Reshaping an antibody Fv against an Enterobacterales prophage protein

The target is a prophage protein from Enterobacterales, and the sequence used here may be just one domain of it.

Target sequence: MRKEKCLEDAMNQVLQAQAVLSVWLKTTTTDDGDVPDMIDAVMTILNGAADVIAEHIPTGAGAENE

The binder is a 231-residue antibody Fv with a heavy chain (HC) and a light chain (LC).

Starting design: VH: QVQLQESGGGLVNLGGSMTLSCVASGFTDKIKYMSWVRQTPEKTLELVAAIRPLSSFTYYPDTLKGRVTISRDNAKKTLYLQMSSLNFEDTALYYCARQDYGEDGFLYWGQGTTVTVSS VL: DIELTQSPPSLPVSLGDQVSISCRSSQSLLGSNKENYLHWYLQKPGQSPKLVIYKASNRASGVPDRFSGSGSGTDFTLKISRVAAEDLGLYFCSQGYTHLHTFGSGTKLEIK

The site has a helical part and a loop. At the start, CDR-H2 lies against the helical part, where target L25, P36 and M43 offer nonpolar surface beside the acidic D37 and D40. CDR-L1 and CDR-L3 hold the polar target loop from T28 to D31. Binder residues are labelled HC or LC and numbered sequentially along each chain, not by an antibody scheme; unlabelled residues belong to the target.

All structures, and all verdicts on whether binding rises, falls or holds, are computed rather than measured. Each mutant is built from and compared with the best design so far, called the reference.

LC H99Q changes a CDR-L3 histidine that hydrogen-bonds to the backbone and side chain of T28 and rests against T29 and P36. The predicted effect is negative, and the histidine stays. Glutamine only grazes those three residues, and LC Y37 loses its hold on D31. A flexible amide probably fills this space less well than a flat ring.

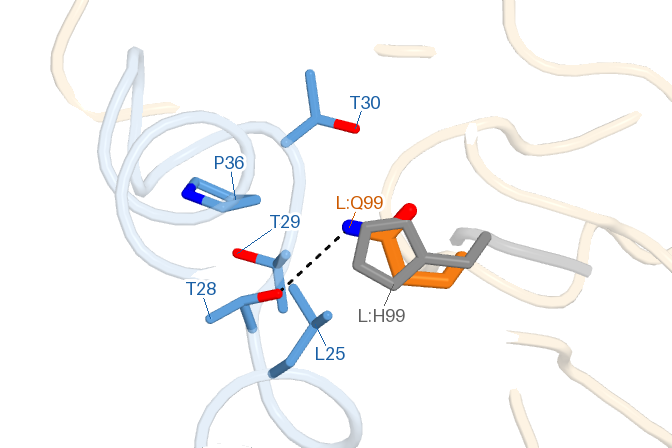
LC H99Q, with the old side chain in gray, the new one in orange, and target L25, T28, T29, T30 and P36 in blue. These views use one predicted model apiece and draw its polar contacts as dashes; some don't hold up in repeat predictions, and the text doesn't count them.

HC Y101K replaces a CDR-H3 tyrosine that has no stable contact with the target. This mutant is a better predicted binder and becomes the reference. The lysine makes no lasting contact either, while T30 now packs with LC H99 instead of LC Y37. Added positive charge may suit this acidic target, but the contacts do not explain the gain.

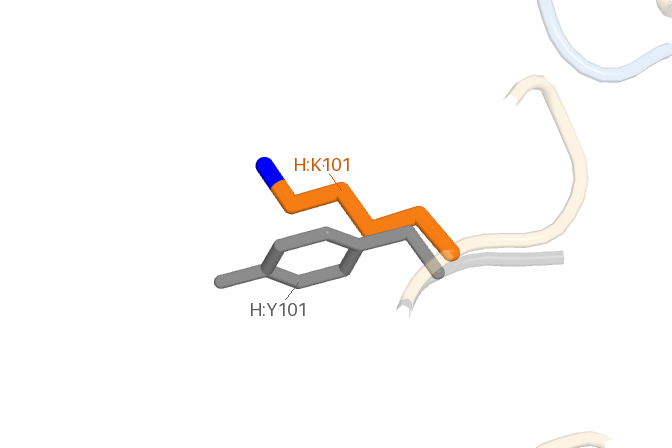
HC Y101K, with no target residue near enough to draw.

HC L54Q, LC N33K and LC H99Y come together. The leucine lies against D40 and A41, the asparagine brushes D31, and the histidine bonds to T28 while covering T29, T30 and P36. The predicted effect is positive, so all three are carried forward. LC Y99 keeps the packing without the T28 bonds, HC Q54 skims D40, A41 and T44, LC K33 remains marginal at D31, and HC S55 stops packing against D40 and M43. A ring at LC 99 may matter more than bonds to T28, though no single mutation can take the credit.

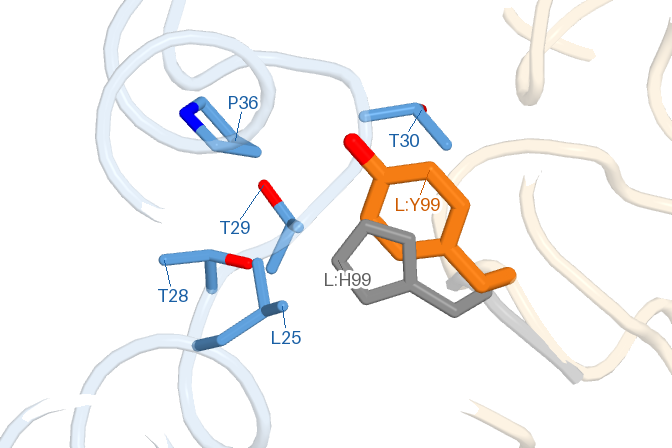
LC H99Y beside target L25, T28, T29, T30 and P36.

The next mutant combines HC F57Y, HC E103N, LC G31H and LC Y99D. The phenylalanine sits on S22, L25, K26 and M43, the glutamate on T30, and the tyrosine on T29, T30 and P36; the glycine just reaches D31. It is a far poorer predicted binder and is dropped. It cannot be placed reliably on the target, so its contacts are unknown. Aspartate in place of a packing ring near an acidic loop is one plausible cause, and a hydroxyl in the L25 and M43 patch is another.

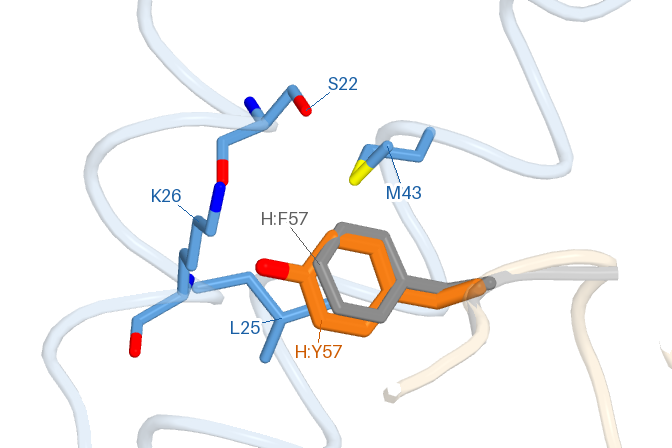
HC F57Y, laid onto the reference pose, with target S22, L25, K26 and M43.

HC Y33I alters a CDR-H1 tyrosine in glancing contact with D37. The predicted effect is neutral, and the reference stands. Isoleucine makes no persistent contact. Elsewhere, HC K101 gains salt bridges to D34 and D37 and HC Q54 a backbone hydrogen bond to D40, while HC F57 leaves M43 and HC E103 leaves T30. These shifts may cancel.

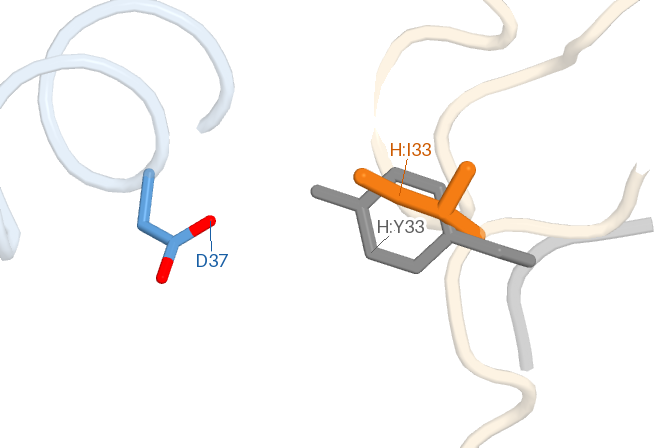
HC Y33I near target D37.

HC K32R, HC S56G, HC T58S and LC K34G all replace residues that lack a steady partner on the target. The result is a better predicted binder, and all four enter the reference. Only HC R32 engages the target directly, through a salt bridge to D37. HC Q54 also settles on T44, HC S55 gains a backbone hydrogen bond to N47, and LC Y37 regains T30 as HC E103 loses it. The salt bridge is an appealing explanation, but the smaller CDR-H2 residues could also help that loop seat itself.

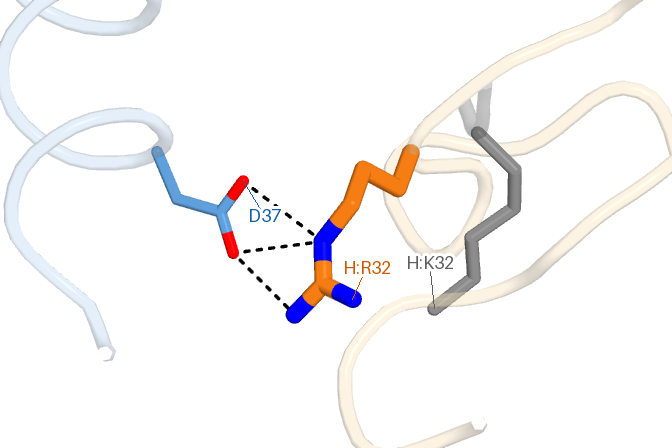
HC K32R and target D37, with the old binder laid onto the new pose.

HC S55L, LC Y37K, LC G96T and LC Y99L are tested as a group. The serine hydrogen-bonds to D40 and, through its backbone, to T44 and N47. LC Y37 covers T30 and D31 and bonds to the latter, the glycine backbone bonds to T30, and LC Y99 lies on T29, T30 and P36. The predicted effect is strongly negative, and none is kept. No dependable model of the complex emerges, perhaps because both halves of the interface are disturbed at once.

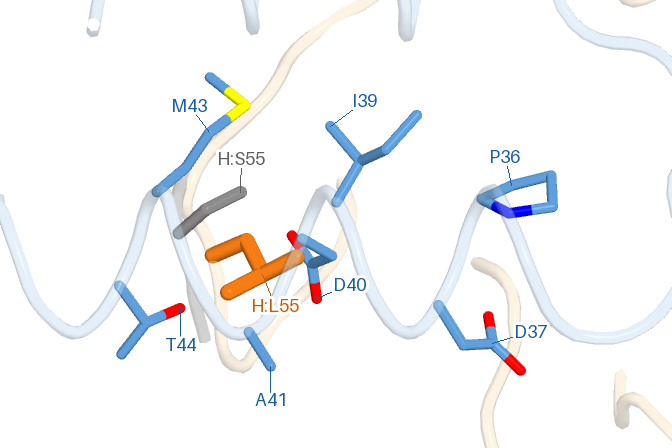
HC S55L, laid onto the reference pose, among target residues including D40, M43 and T44.

LC G96Q adds a side chain at a CDR-L3 position whose only contact is a backbone hydrogen bond to T30. Predicted binding is about the same, so glycine remains. Glutamine makes the same bond and nothing more, suggesting that the main chain does the work here.

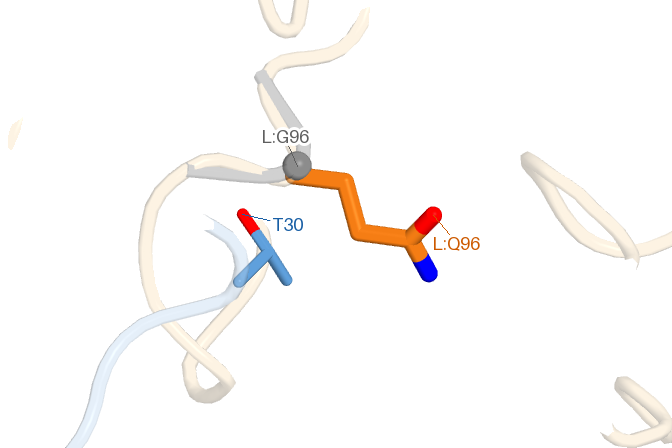
LC G96Q next to target T30.

HC R52N replaces the CDR-H2 arginine that stretches over L25, P36 and D40 and forms a salt bridge with D37. This is a much poorer predicted binder, and the arginine is retained. The mutant finds no convincing position on the target. Asparagine is short and neutral, so it presumably supplies neither the packing nor the charge pairing.

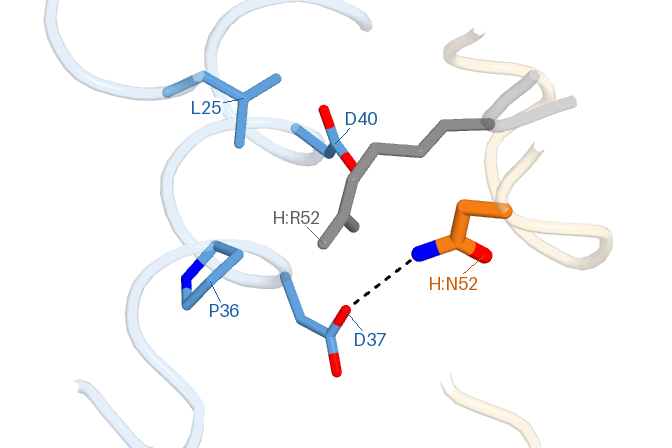
HC R52N with target L25, P36, D37 and D40.

HC S55I exchanges the serine that bonds to D40, T44 and N47 for a branched nonpolar residue. With a negative predicted effect, it is set aside. Isoleucine packs against D40, M43 and T44 but makes none of those hydrogen bonds, and HC Q54 loses T44 while HC F57 loses M43. The extra bulk seems to displace CDR-H2 where a small polar residue fits closely.

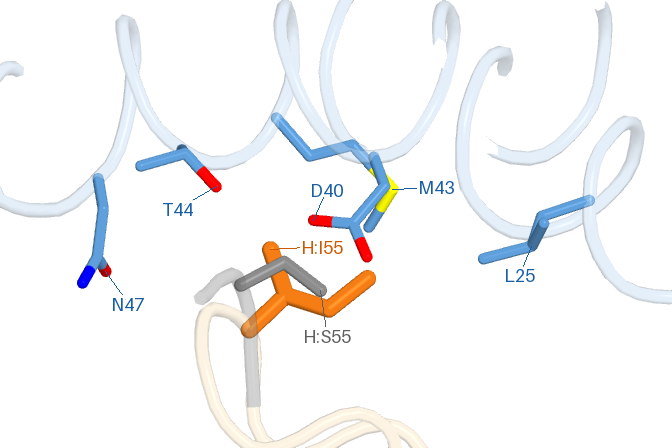
HC S55I among target L25, D40, M43, T44 and N47.

LC S32R changes a CDR-L1 serine that bonds to D31 through both backbone and side chain. The mutant is predicted to bind about as well as the reference and is not adopted. Arginine keeps the backbone bond, reaches the main chain of D31, and forms salt bridges with target D31 and D32. The cost of desolvating and ordering a long side chain may offset these charge pairs.

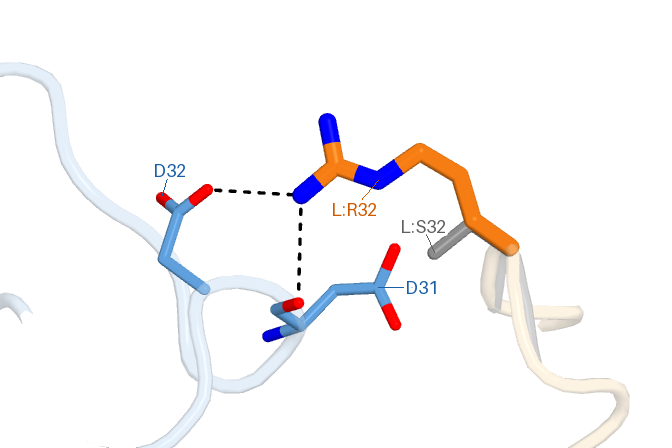
LC S32R beside target D31 and D32.

Another mutant carries HC R52K, HC S55T, HC Y59I and LC Y97N. The arginine spans L25, P36, D37 and D40, the serine bonds to D40, T44 and N47, and HC Y59 lightly touches L25. LC Y97 leans on T29 and D31 while its backbone bonds to T30. The predicted effect is sharply negative, leaving the reference unchanged. The modelled complex is too uncertain to read. Losing the arginine is a likely contributor, given HC R52N, but the other three may share the blame.

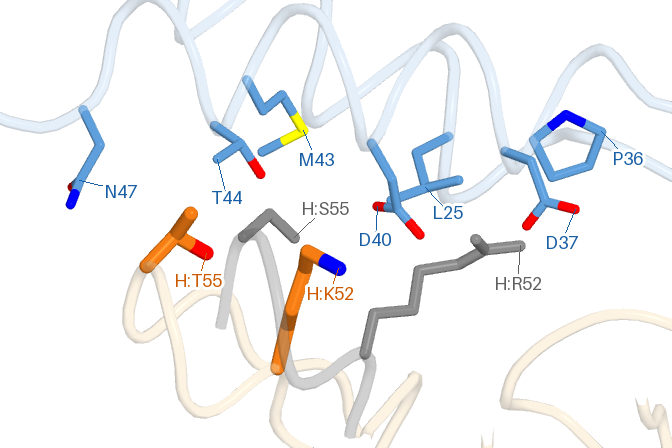
HC R52K and HC S55T with target L25, P36, D37, D40, M43, T44 and N47.

LC Y97Q, made alone, removes the ring that lies on T29 and D31 at a position whose backbone bonds to T30. Predicted binding hardly moves, and tyrosine stays. Glutamine gives up the packing but preserves both backbone hydrogen bonds, which appear to be this position's main contribution.

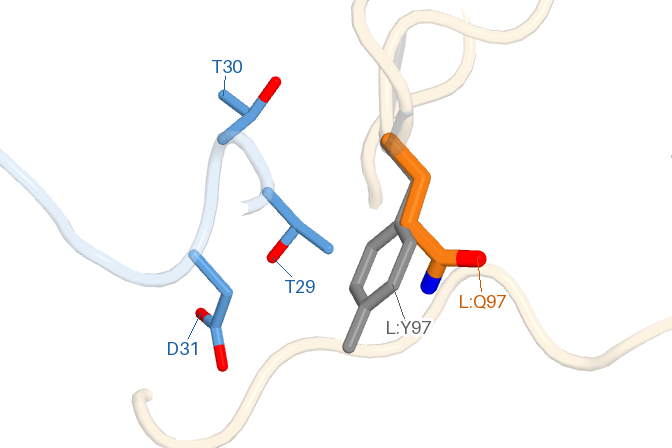
LC Y97Q along target T29, T30 and D31.

LC Y37W enlarges the CDR-L1 aromatic that covers T30 and D31 and hydrogen-bonds to D31. The predicted effect is neutral, so the mutation is not carried forward. Tryptophan covers the same residues without the hydrogen bond. Either that bond is worth little or the larger ring makes up for it.

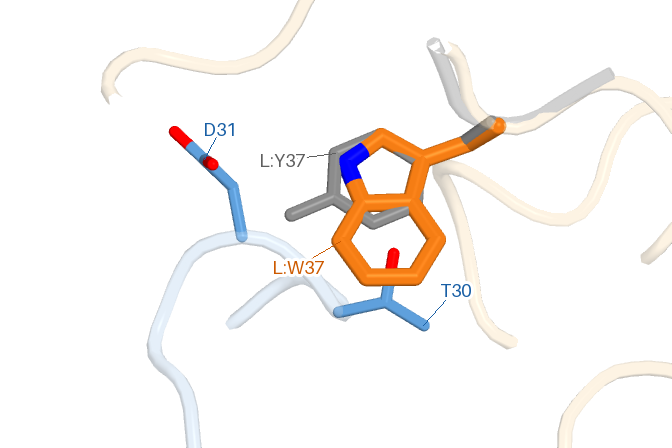
LC Y37W with target T30 and D31.

HC R52K now appears with LC G31Y and LC Y99S. In the reference, the arginine pairs with D37 and lies across L25, P36 and D40, the glycine grazes D31, and the tyrosine covers T29, T30 and P36. A far poorer predicted binder results and is discarded. No reliable binding arrangement is found. Lysine keeps the charge but lacks arginine's broad, flat end group, and serine cannot pack like a ring; either loss, or the bulk at LC 31, could be responsible.

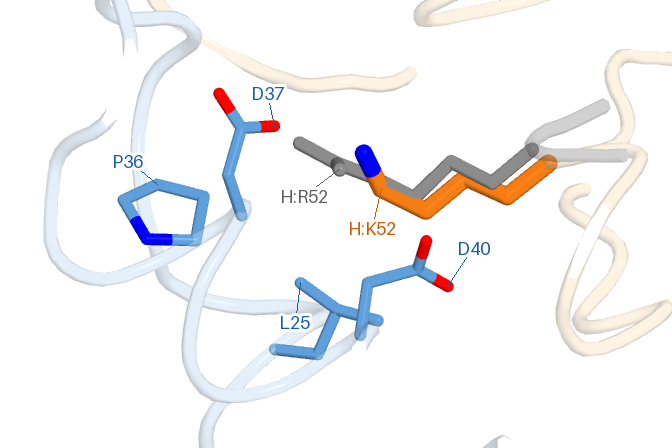
HC R52K near target L25, P36, D37 and D40.

HC F57K, HC Y59E, LC G31A and LC Y37F are made together. Beforehand, the phenylalanine covers S22, L25, K26 and M43, HC Y59 brushes L25, the glycine brushes D31, and LC Y37 rests on T30 and D31 with a bond to D31. The predicted effect is large and negative, and the reference holds. HC K57 retains only L25 and M43, HC E59 scarcely reaches K26, LC A31 packs against D31, and LC F37 keeps only T30. Putting a charge in place of a ring on a nonpolar patch is the likeliest cause, though it is not tested alone.

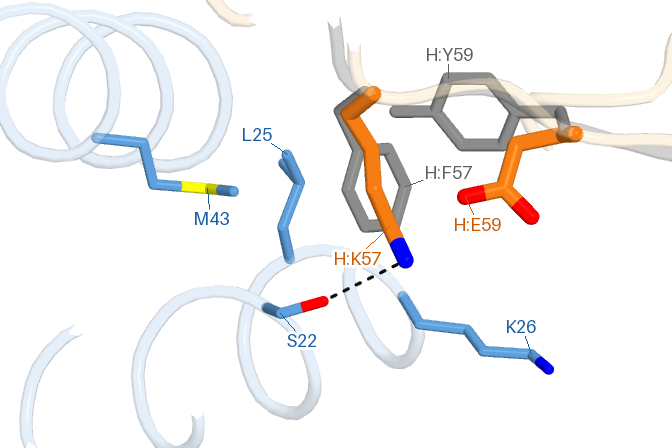
HC F57K and HC Y59E with target S22, L25, K26 and M43.

LC Y97W puts a larger ring where tyrosine contacts T29 and D31 and bonds through its backbone to T30. It is an equivalent predicted binder and is not kept. Tryptophan reproduces all of those contacts. Since glutamine does about as well, side-chain packing here probably counts for little.

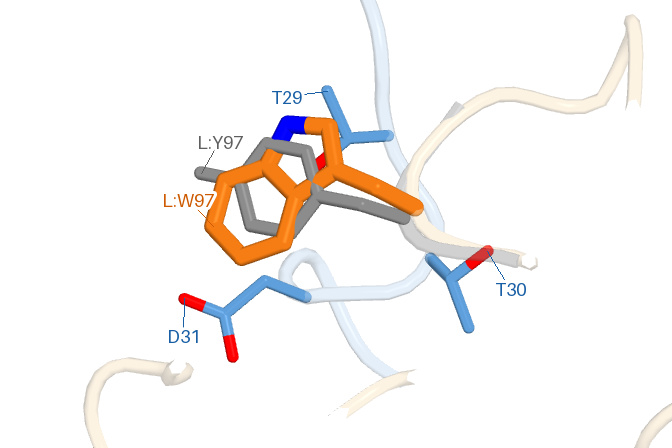
LC Y97W beside target T29, T30 and D31.

HC Y33I is tried on the current reference, where the tyrosine has no consistent target contact. This time the predicted effect is positive, and the mutation is kept. Isoleucine makes no steady contact either, so the interface offers no direct explanation. The neighbouring HC R32, absent in the earlier test, may be better supported by a reshaped CDR-H1, but that is conjecture.

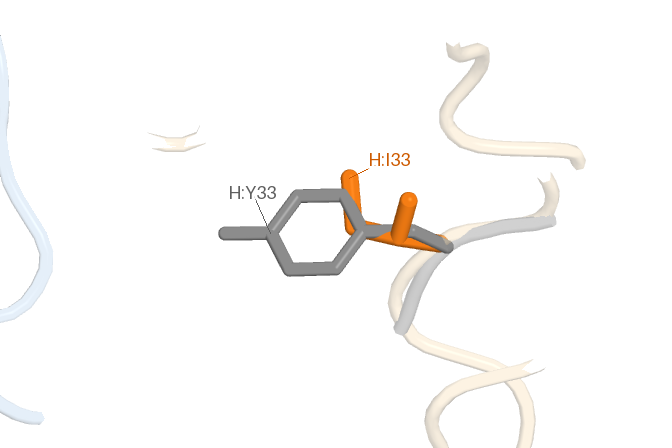
HC Y33I, with no target residue close enough to be shown.

This mutant is the best design overall, a far better predicted binder than the start, with a confidently modelled interface. It carries HC K32R, HC Y33I, HC L54Q, HC S56G, HC T58S, HC Y101K, LC N33K, LC K34G and LC H99Y.

Final design: VH: QVQLQESGGGLVNLGGSMTLSCVASGFTDKIRIMSWVRQTPEKTLELVAAIRPQSGFSYYPDTLKGRVTISRDNAKKTLYLQMSSLNFEDTALYYCARQDKGEDGFLYWGQGTTVTVSS VL: DIELTQSPPSLPVSLGDQVSISCRSSQSLLGSKGENYLHWYLQKPGQSPKLVIYKASNRASGVPDRFSGSGSGTDFTLKISRVAAEDLGLYFCSQGYTYLHTFGSGTKLEIK

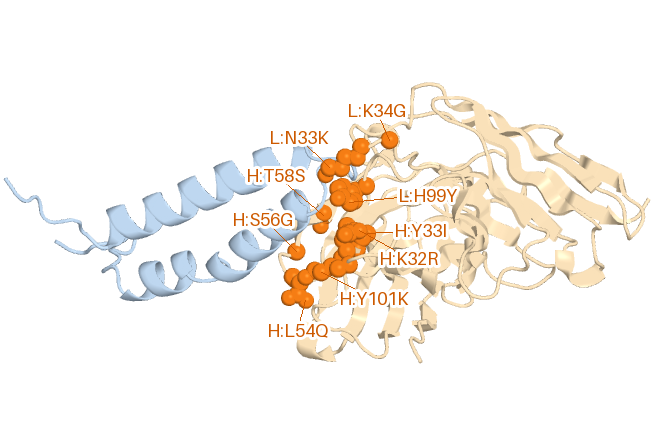
The whole final complex, with the target in pale blue, the binder in pale orange, and side chains that differ from the start as orange spheres.

On the helical part of the site, the predictions favor arginine at HC 52 to cross L25, P36 and D40 and pair with D37, a small hydrogen-bonding serine at HC 55, and phenylalanine at HC 57 over L25 and M43. Single mutations support the first two, while the third rests on contacts and combined mutants. A second arginine facing D37 from HC 32 belongs to a favored combination. Lysine at HC 101 and isoleucine at HC 33 improve predicted binding without steady contacts, the latter in only one of two backgrounds. HC K65 lies near the like-charged K26, a possible repulsion that remains untested.

At the target loop, the favored designs keep backbone hydrogen bonds from LC 96 and LC 97 to T30 and from LC 32 to D31, with rings at LC 37 and LC 99. The three backbone-bonding positions tolerate some very different side chains, but extra bulk or salt bridges there bring no predicted gain. The predictions argue against replacing HC R52, placing a bulky nonpolar residue at HC 55, or giving up the ring at LC 99, and more tentatively against polar or charged groups at HC 57 and changing several of these central contacts at once.